# Reading a minibinder's interface with an acetyltransferase

The starting design is a 78-residue minibinder that lays its second helix and the following loop against ribosomal-protein-alanine N-acetyltransferase from Actinomycetota. All structures and binding outcomes here are computed, not measured.

Target sequence: MEIAPLKKKDLRSIVAIEKASFPEPWSEALLRSELDAGESRRYTKAVIDKNIVGYLGLMFVDDEVHVNTLAVLPDARGKGVASRLLLDGIRASLERAAIHMTLEVAVTNEGAQGLYRRFGMAPVGVRRGYYAQGEDALVMWARDLDSEIECARRDVIAESLGLTL

Starting binder: MEESFEEFEAYYEEIKELPLEERREKLEDFYENKKLFLKLVEKHPEDYSESDYRFIRKSTQRLIKLAEKALEEVEEER

Folding the sequences together gives this model.
């Protein structure tokens, strides 16, 4: 599995993943504007056997990193793709002193919540009716990602994937 | 718990001039939001330090109680 920068040539594949992953997928136009947004954004892809199987979109604001989107093809789940994308994303965040991570996730999305909890994220609030279909969002944060405890947490995850941080 | 009271008072100031039925609906939404959040916090207490868990749980419980009292007062006005 390889993690690489997402390029504009990849957008058709990413749109396909969006449609397979979300009831309200991001448009190609939105994804293109994210790739054009410069240094405040970092979009990466996960590749297995030359196929894009997932991607991660990050936005940096001061010492914070926001997970704008994270998706993995259903057929590629259970292979550590999302964890590998997040490990790379957090490494890059720390290199630019973005040490606090936040995101919104559907209250009913227990799988994604479990992933984020393993990375040290915890609920801090609820936004009722956040999604167009009226579904509530759970707001999650992980703070001080550069701390010894949080670094050790990610070392354990990386080891389980056969990686060294 | 003064931070819970201050949070509720700021929220109440935003809604206090609304018509009675609209004020009741917003208070019910605030109440349901805090009950949902409390449920999610209690689902995984290990996500927090002991002191943070106690603080978040107690402050959220206080907000729920303040919303309940405000709803009772609105109900008495109907």
């Amino acid at each position: 599995m390889e993690i690489a920068p997402l390029k504009k040539k990849d957008l058709r594949s990413i749109v396909a993943i969006e449609k397979a992953s979300f009831p309200e997928p991001w448009s190609e136009a939105l994804l293109r504007s994210e790739l054009d947004a410069g240094e405040s954004r970092r979009y990466t892809k996960a590749v297995i056997d030359k196929n894009i199987v997932g991607y991660l979109g990050l936005m940096f604001v001061d010492d914070e990193v926001h997970v704008n989107t994270l998706a993995v093809l259903p057929d590629a789940r259970g292979k550590g793709v999302a964890s590998r994308l997040l490990l790379d994303g957090i490494r890059a965040s720390l290199e630019r002193a973005a040490i606090h991570m936040t995101l919104e996730v559907a209250v009913t999305n227990e799988g994604a919540q479990g992933l984020y909890r393993r990375f040290g994220m915890a609920p801090v609030g609820v936004r009722r009716g956040y999604y167009a279909q009226g579904e509530d969002a759970l707001v999650m944060w992980a703070r001080d990602l550069d701390s010894e405890i949080e670094c050790a947490r990610r070392d354990v995850i990386a080891e389980s994937l056969g990686l060294t941080l | 718990m003064e931070e819970s009271f201050e949070e509720f008072e700021a929220y109440y100031e935003e809604i206090k001039e609304l018509p009675l039925e609209e004020r009741r609906e917003k208070l019910e939404d605030f109440y349901e939001n805090k009950k949902l959040f409390l449920k999610l916090v209690e689902k995984h207490p290990e996500d927090y330090s002991e002191s943070d868990y106690r603080f978040i749980r107690k402050s959220t419980q206080r907000l729920i109680k303040l919303a309940e009292k405000a709803l009772e007062e609105v109900e008495e006005e109907r």

The binder's Leu36, Phe37 and Leu40 cover a largely nonpolar target patch: Val107 and the strand from Pro123 to Val126. Around it, salt bridges reach the target's Glu110, Arg117 and Arg128. Each round alters the incumbent, the best design so far, which only a predicted improvement replaces.

## Round 1

The binder's Phe37 lies along target residues Pro123 to Val126. In which direction does changing phenylalanine 37 to leucine push predicted binding?

Result: Downward. The variant cannot be placed reliably on the target. Leucine may cover the strand less well than a flat ring.

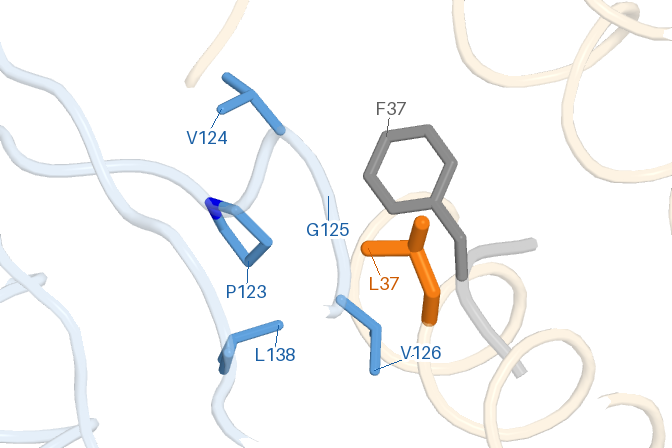
Phenylalanine 37 (gray) to leucine (orange), with target Pro123 to Val126 and Leu138 in blue. Only one of the repeated predictions is pictured each time, with dashes for its possible hydrogen bonds; a bond that most other predictions lack is treated as absent in the text.

## Round 2

Asp47, in the binder's loop, touches target Ala122 and forms a salt bridge with Arg117. Is aspartate 47 to tryptophan a predicted improvement or a regression?

Result: A regression. No dependable binding arrangement emerges, perhaps because tryptophan is too large for this spot.

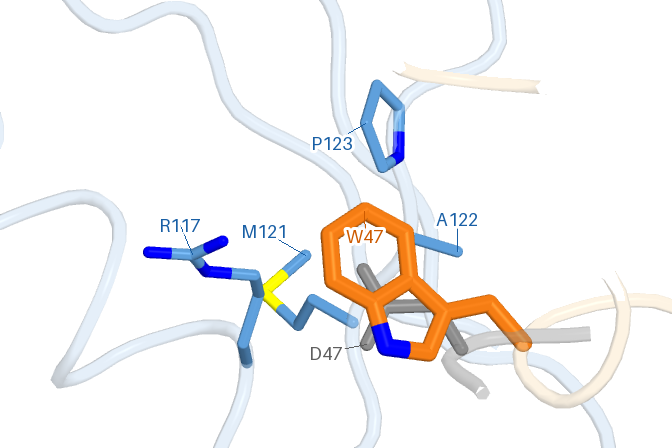
Aspartate 47 to tryptophan, beside target Arg117 and Ala122.

## Round 3

Asp29, on the binder's second helix, forms a salt bridge with target Arg128. Can you tell how modelled binding shifts, if at all, on changing aspartate 29 to serine?

Result: It shifts downward. The binder's placement becomes uncertain. Neutral serine cannot keep the charge pair, which probably anchors this end of the interface.

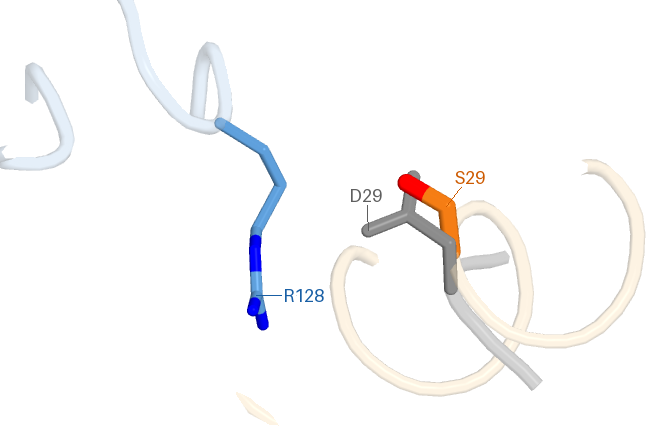
Aspartate 29 to serine, beside target Arg128.

## Round 4

The binder's Asn33 rests against target Val126 and Arg128, hydrogen bonding to the valine's backbone. Is it true that changing asparagine 33 to glycine leaves binding unaffected?

Result: No, predicted binding rises, and this variant becomes the incumbent. Gly33 only grazes those residues, while binder Leu40 gains contact with target Leu138. Removing the side chain may let the helix settle more snugly, outweighing the lost hydrogen bond.

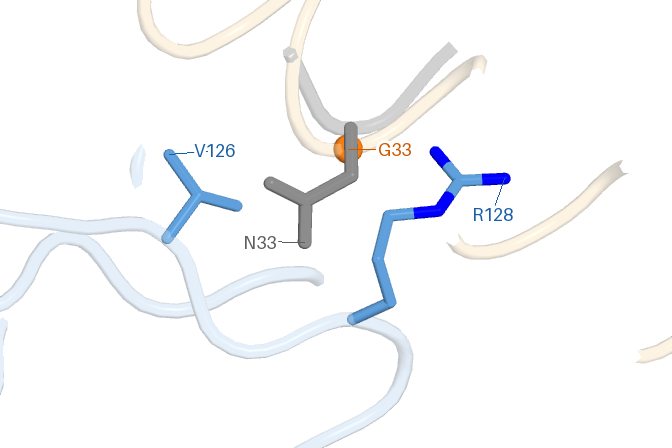
Asparagine 33 to glycine, beside target Val126 and Arg128.

## Round 5

With Gly33 in place, binder Phe37 still covers the target strand. Does changing phenylalanine 37 to leucine improve predicted binding in this setting?

Result: No, it makes it worse. Leucine reaches the same residues, so the contacts alone do not explain the loss.

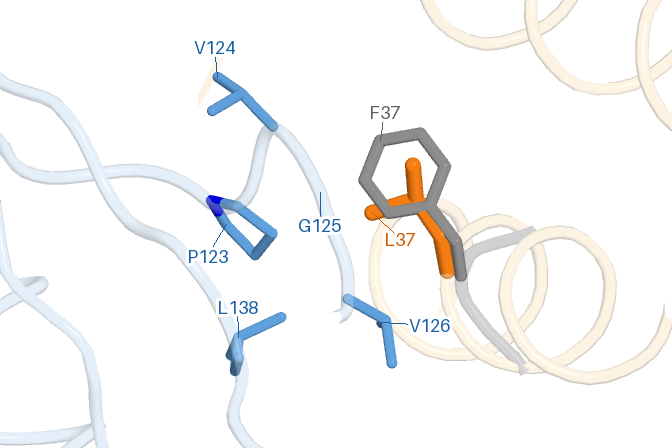
Phenylalanine 37 to leucine, along target Pro123 to Val126.

## Round 6

The binder's Leu40 sits against target Val107 and Leu138. Is leucine 40 to asparagine predicted to improve on the incumbent?

Result: No, a step backward. Asn40 keeps Leu138 and hydrogen bonds to target Arg117, but leaves Val107. Binder His44 and Glu46 lose their hydrogen bond and salt bridge to that arginine. The polar amide seems to sacrifice nonpolar packing and disturb its neighbours.

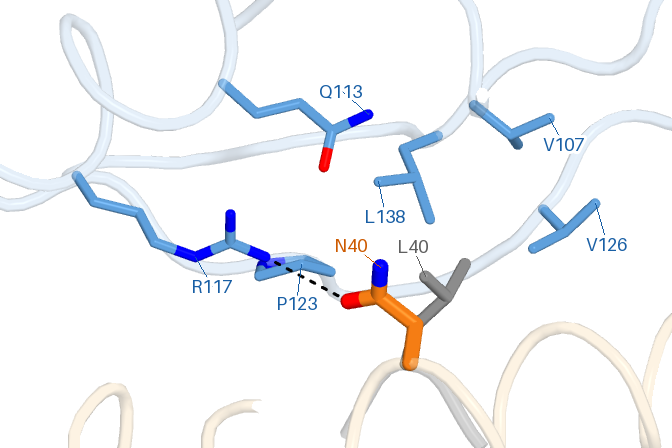
Leucine 40 to asparagine, among target Val107, Arg117 and Leu138.

## Round 7

The incumbent's Asp47 pairs with target Arg117. In which direction does changing aspartate 47 to leucine push predicted binding?

Result: Nowhere much, so Asp47 stays. Leucine touches target Arg117 and Ala122, while the salt bridges from binder positions 46 and 47 disappear. Packing by a side chain shaped much like aspartate may compensate.

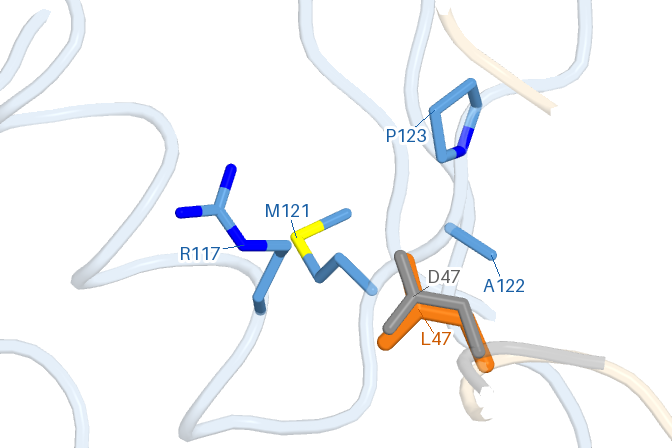
Aspartate 47 to leucine, near target Arg117 and Ala122.

## Round 8

Tyr48, in the binder's loop, touches target Ala122 and hydrogen bonds to the backbone of Pro123. Is tyrosine 48 to phenylalanine a predicted improvement or a regression?

Result: Neither; it performs on par, and Tyr48 stays. Phe48 contacts both residues, and binder Asp47 also meets Pro123. The hydroxyl appears dispensable.

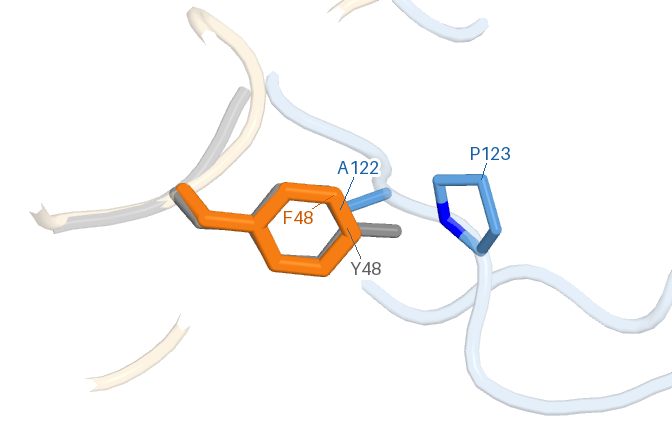
Tyrosine 48 to phenylalanine, beside target Ala122 and Pro123.

## Round 9

The binder's Phe37 spans target Pro123 to Val126. How does modelled binding shift, if at all, on changing phenylalanine 37 to serine?

Result: It shifts sharply downward. Serine reaches only Pro123 and Gly125, and the binder moves. Its Lys34 gains a hydrogen bond to the target's Val124 backbone, but its Leu36, Leu40 and Glu46 all lose interactions. The ring's bulk probably helps seat the whole helix.

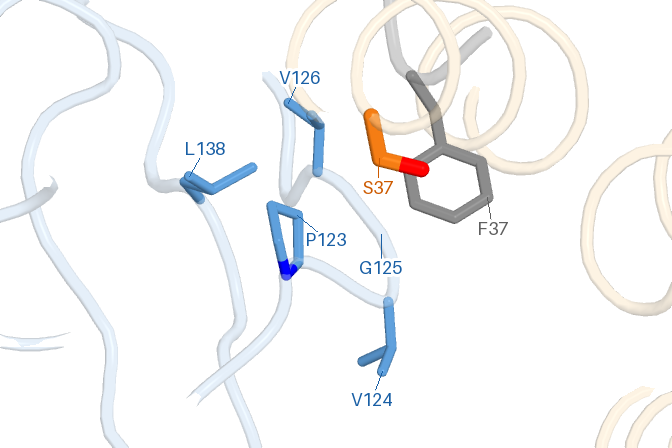
Phenylalanine 37 to serine, along target Pro123 to Val126.

## Round 10

Binder Phe37 lies on the target strand with no side-chain hydrogen bond. Is it true that changing phenylalanine 37 to tyrosine leaves binding unaffected?

Result: No, predicted binding drops. Tyrosine keeps the strand contacts and adds a hydrogen bond to the backbone of target Val124. The contacts do not explain the decline, though burying a hydroxyl may cost more than the bond repays.

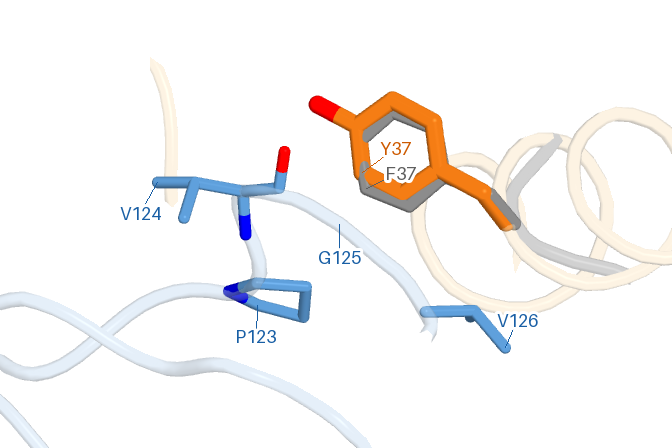
Phenylalanine 37 to tyrosine, along target Pro123 to Val126.

## Round 11

The incumbent's Leu36 nestles against target Val107, Val126 and Asp136. Does changing leucine 36 to histidine improve predicted binding?

Result: No, it makes it far worse. No trustworthy complex emerges. A polar ring is probably a poor partner for the valines.

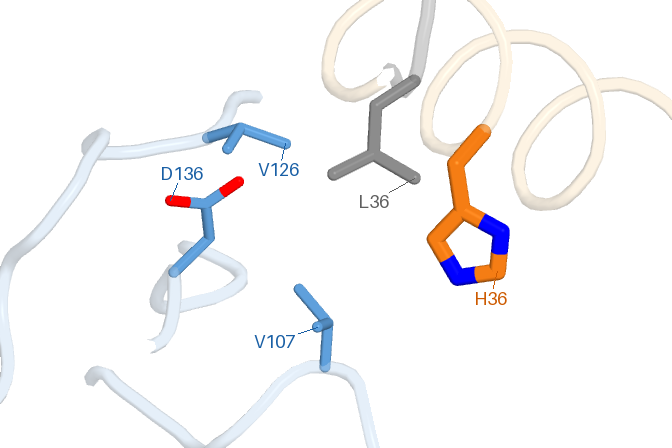
Leucine 36 to histidine, among target Val107, Val126 and Asp136.

## Round 12

Glu2, on the binder's first helix, has no consistent contact with the target. Would you expect glutamate 2 to isoleucine to improve on the incumbent?

Result: No, the prediction is roughly equal, and Glu2 stays. Isoleucine finds no lasting partner either, presumably because it lies away from the interface.

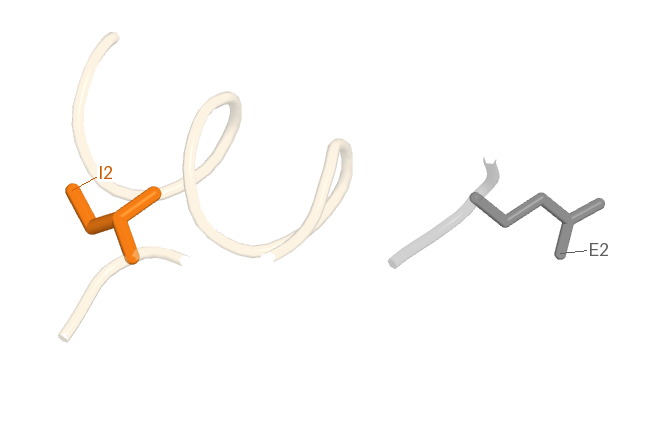
Glutamate 2 to isoleucine, with the old binder overlaid on the new pose and no target residue near enough to draw.

## Round 13

His44, in the binder's loop, leans on target Arg117 and hydrogen bonds to it. In which direction does changing histidine 44 to lysine push predicted binding?

Result: Steeply downward. The variant has no convincing placement. Charged lysine cannot accept a hydrogen bond as histidine can, and it likely repels the arginine.

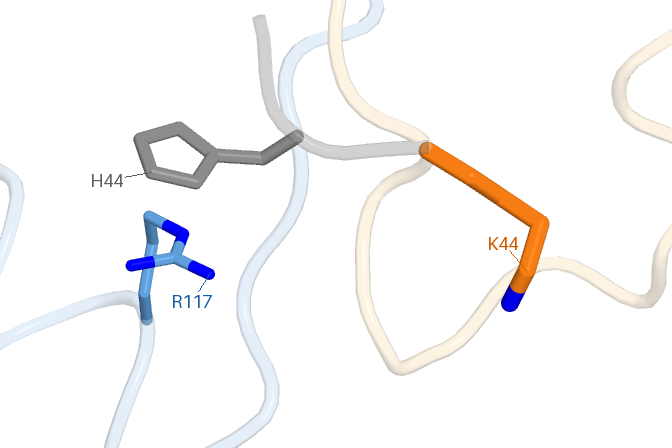
Histidine 44 to lysine near target Arg117, with the variant overlaid on the earlier pose.

## Round 14

Binder Asp47 holds its salt bridge to target Arg117. Is aspartate 47 to glutamate a predicted improvement or a regression?

Result: A large regression. The bound arrangement becomes uncertain even though the charge is kept. Since leucine is tolerated and tryptophan is not, side-chain length may matter more here than charge.

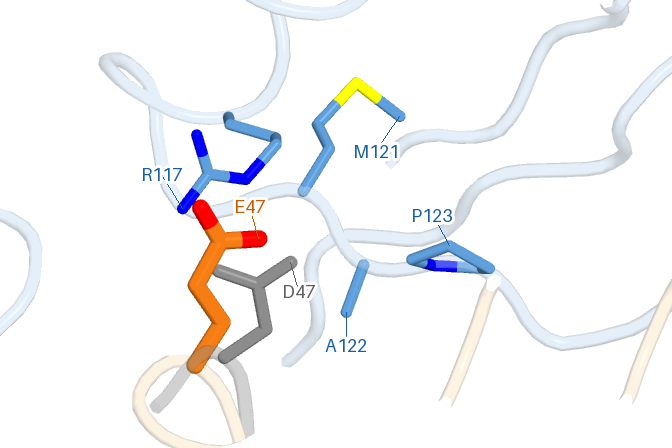
Aspartate 47 to glutamate near target Arg117 and Ala122, with the variant overlaid on the earlier pose.

## Round 15

Binder Leu40 contacts target Val107 and Leu138. Can you tell how modelled binding shifts, if at all, on changing leucine 40 to phenylalanine?

Result: It shifts upward, and Phe40 joins Gly33 in the incumbent. The ring keeps both partners and adds target Pro123. Fuller coverage of this nonpolar patch apparently outweighs the losses: binder Leu36 leaves Val107, and binder Lys43 gives up its salt bridge to target Glu110.

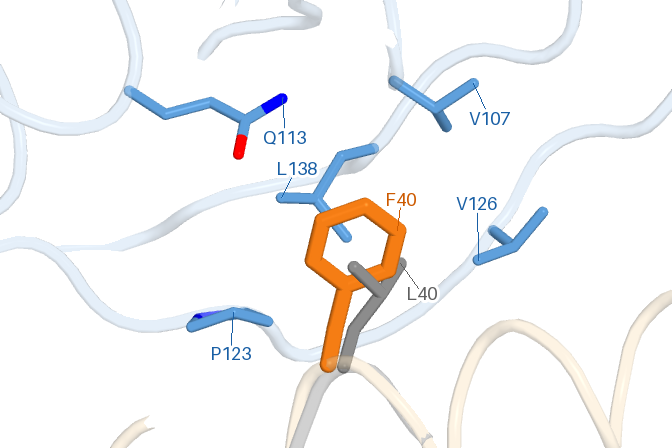
Leucine 40 to phenylalanine, among target Val107, Pro123 and Leu138.

## Round 16

Binder Phe40 now touches target Val107, Pro123 and Leu138. Is it true that changing phenylalanine 40 to valine leaves binding unaffected?

Result: No, predicted binding drops. Valine keeps Pro123 and Leu138 but seems too short to reach Val107. The salt bridge from binder Lys43 to target Glu110 returns without making up the difference.

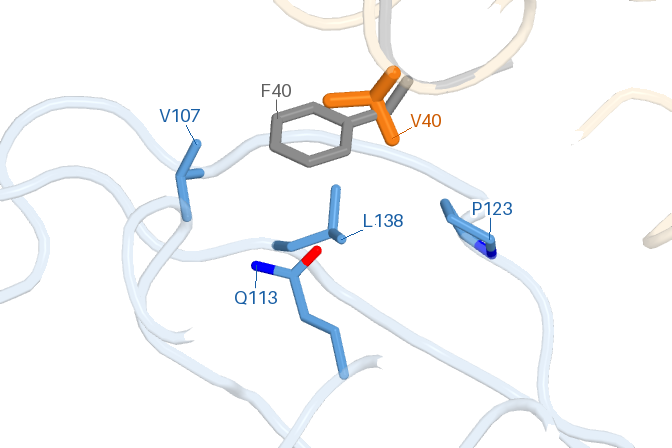
Phenylalanine 40 to valine, among target Val107, Pro123 and Leu138.

## Round 17

Binder Gly33 only brushes target Val126 and Arg128. Does changing glycine 33 to aspartate improve predicted binding?

Result: No, it makes it far worse. Asp33 forms a salt bridge with Arg128, and binder Glu32 gains packing against that arginine while Asp29 loses it. Like asparagine, aspartate may obstruct the helix's approach, and it may also compete with Asp29.

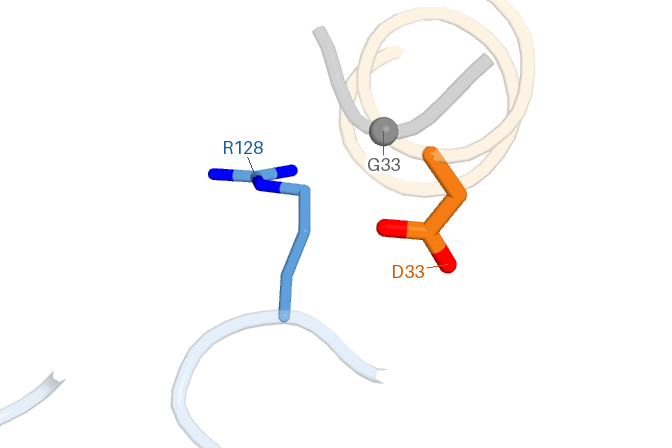
Glycine 33 to aspartate, beside target Arg128.

## What this target wants

The best design combines asparagine 33 to glycine with leucine 40 to phenylalanine. It is predicted to bind far better than the start, with a confidently modelled interface.

Final binder: MEESFEEFEAYYEEIKELPLEERREKLEDFYEGKKLFLKFVEKHPEDYSESDYRFIRKSTQRLIKLAEKALEEVEEER

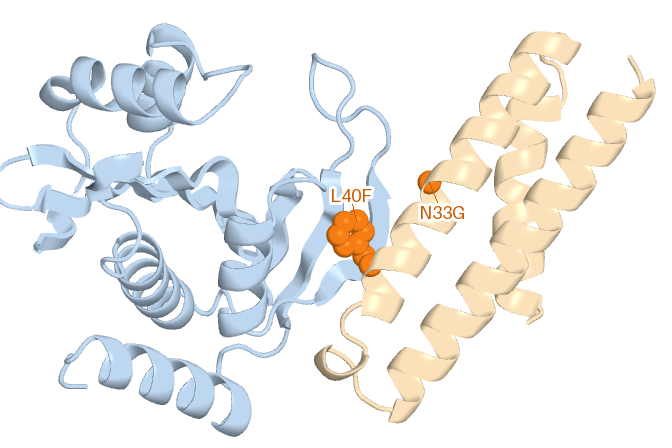
The final complex, with the target pale blue, the binder pale orange and the substituted positions 33 and 40 as orange spheres.

The predictions favor a nonpolar face on the binder's second helix: Leu36 against target Val126, Phe37 along the strand from Pro123 to Val126, and Phe40 across Val107, Pro123 and Leu138. Every smaller or more polar replacement tried on this face fares worse. At binder position 33, glycine is preferred to asparagine or aspartate.

At the edges, the predictions favor partners for the target's arginines: Asp29 for Arg128, and His44 for Arg117, which binder Glu46 and Asp47 also engage. Binder position 47 accepts aspartate or leucine, and position 48 either tyrosine or phenylalanine. The predictions argue against lysine at 44, longer side chains at 47, and trading a close nonpolar fit for an extra hydrogen bond or salt bridge.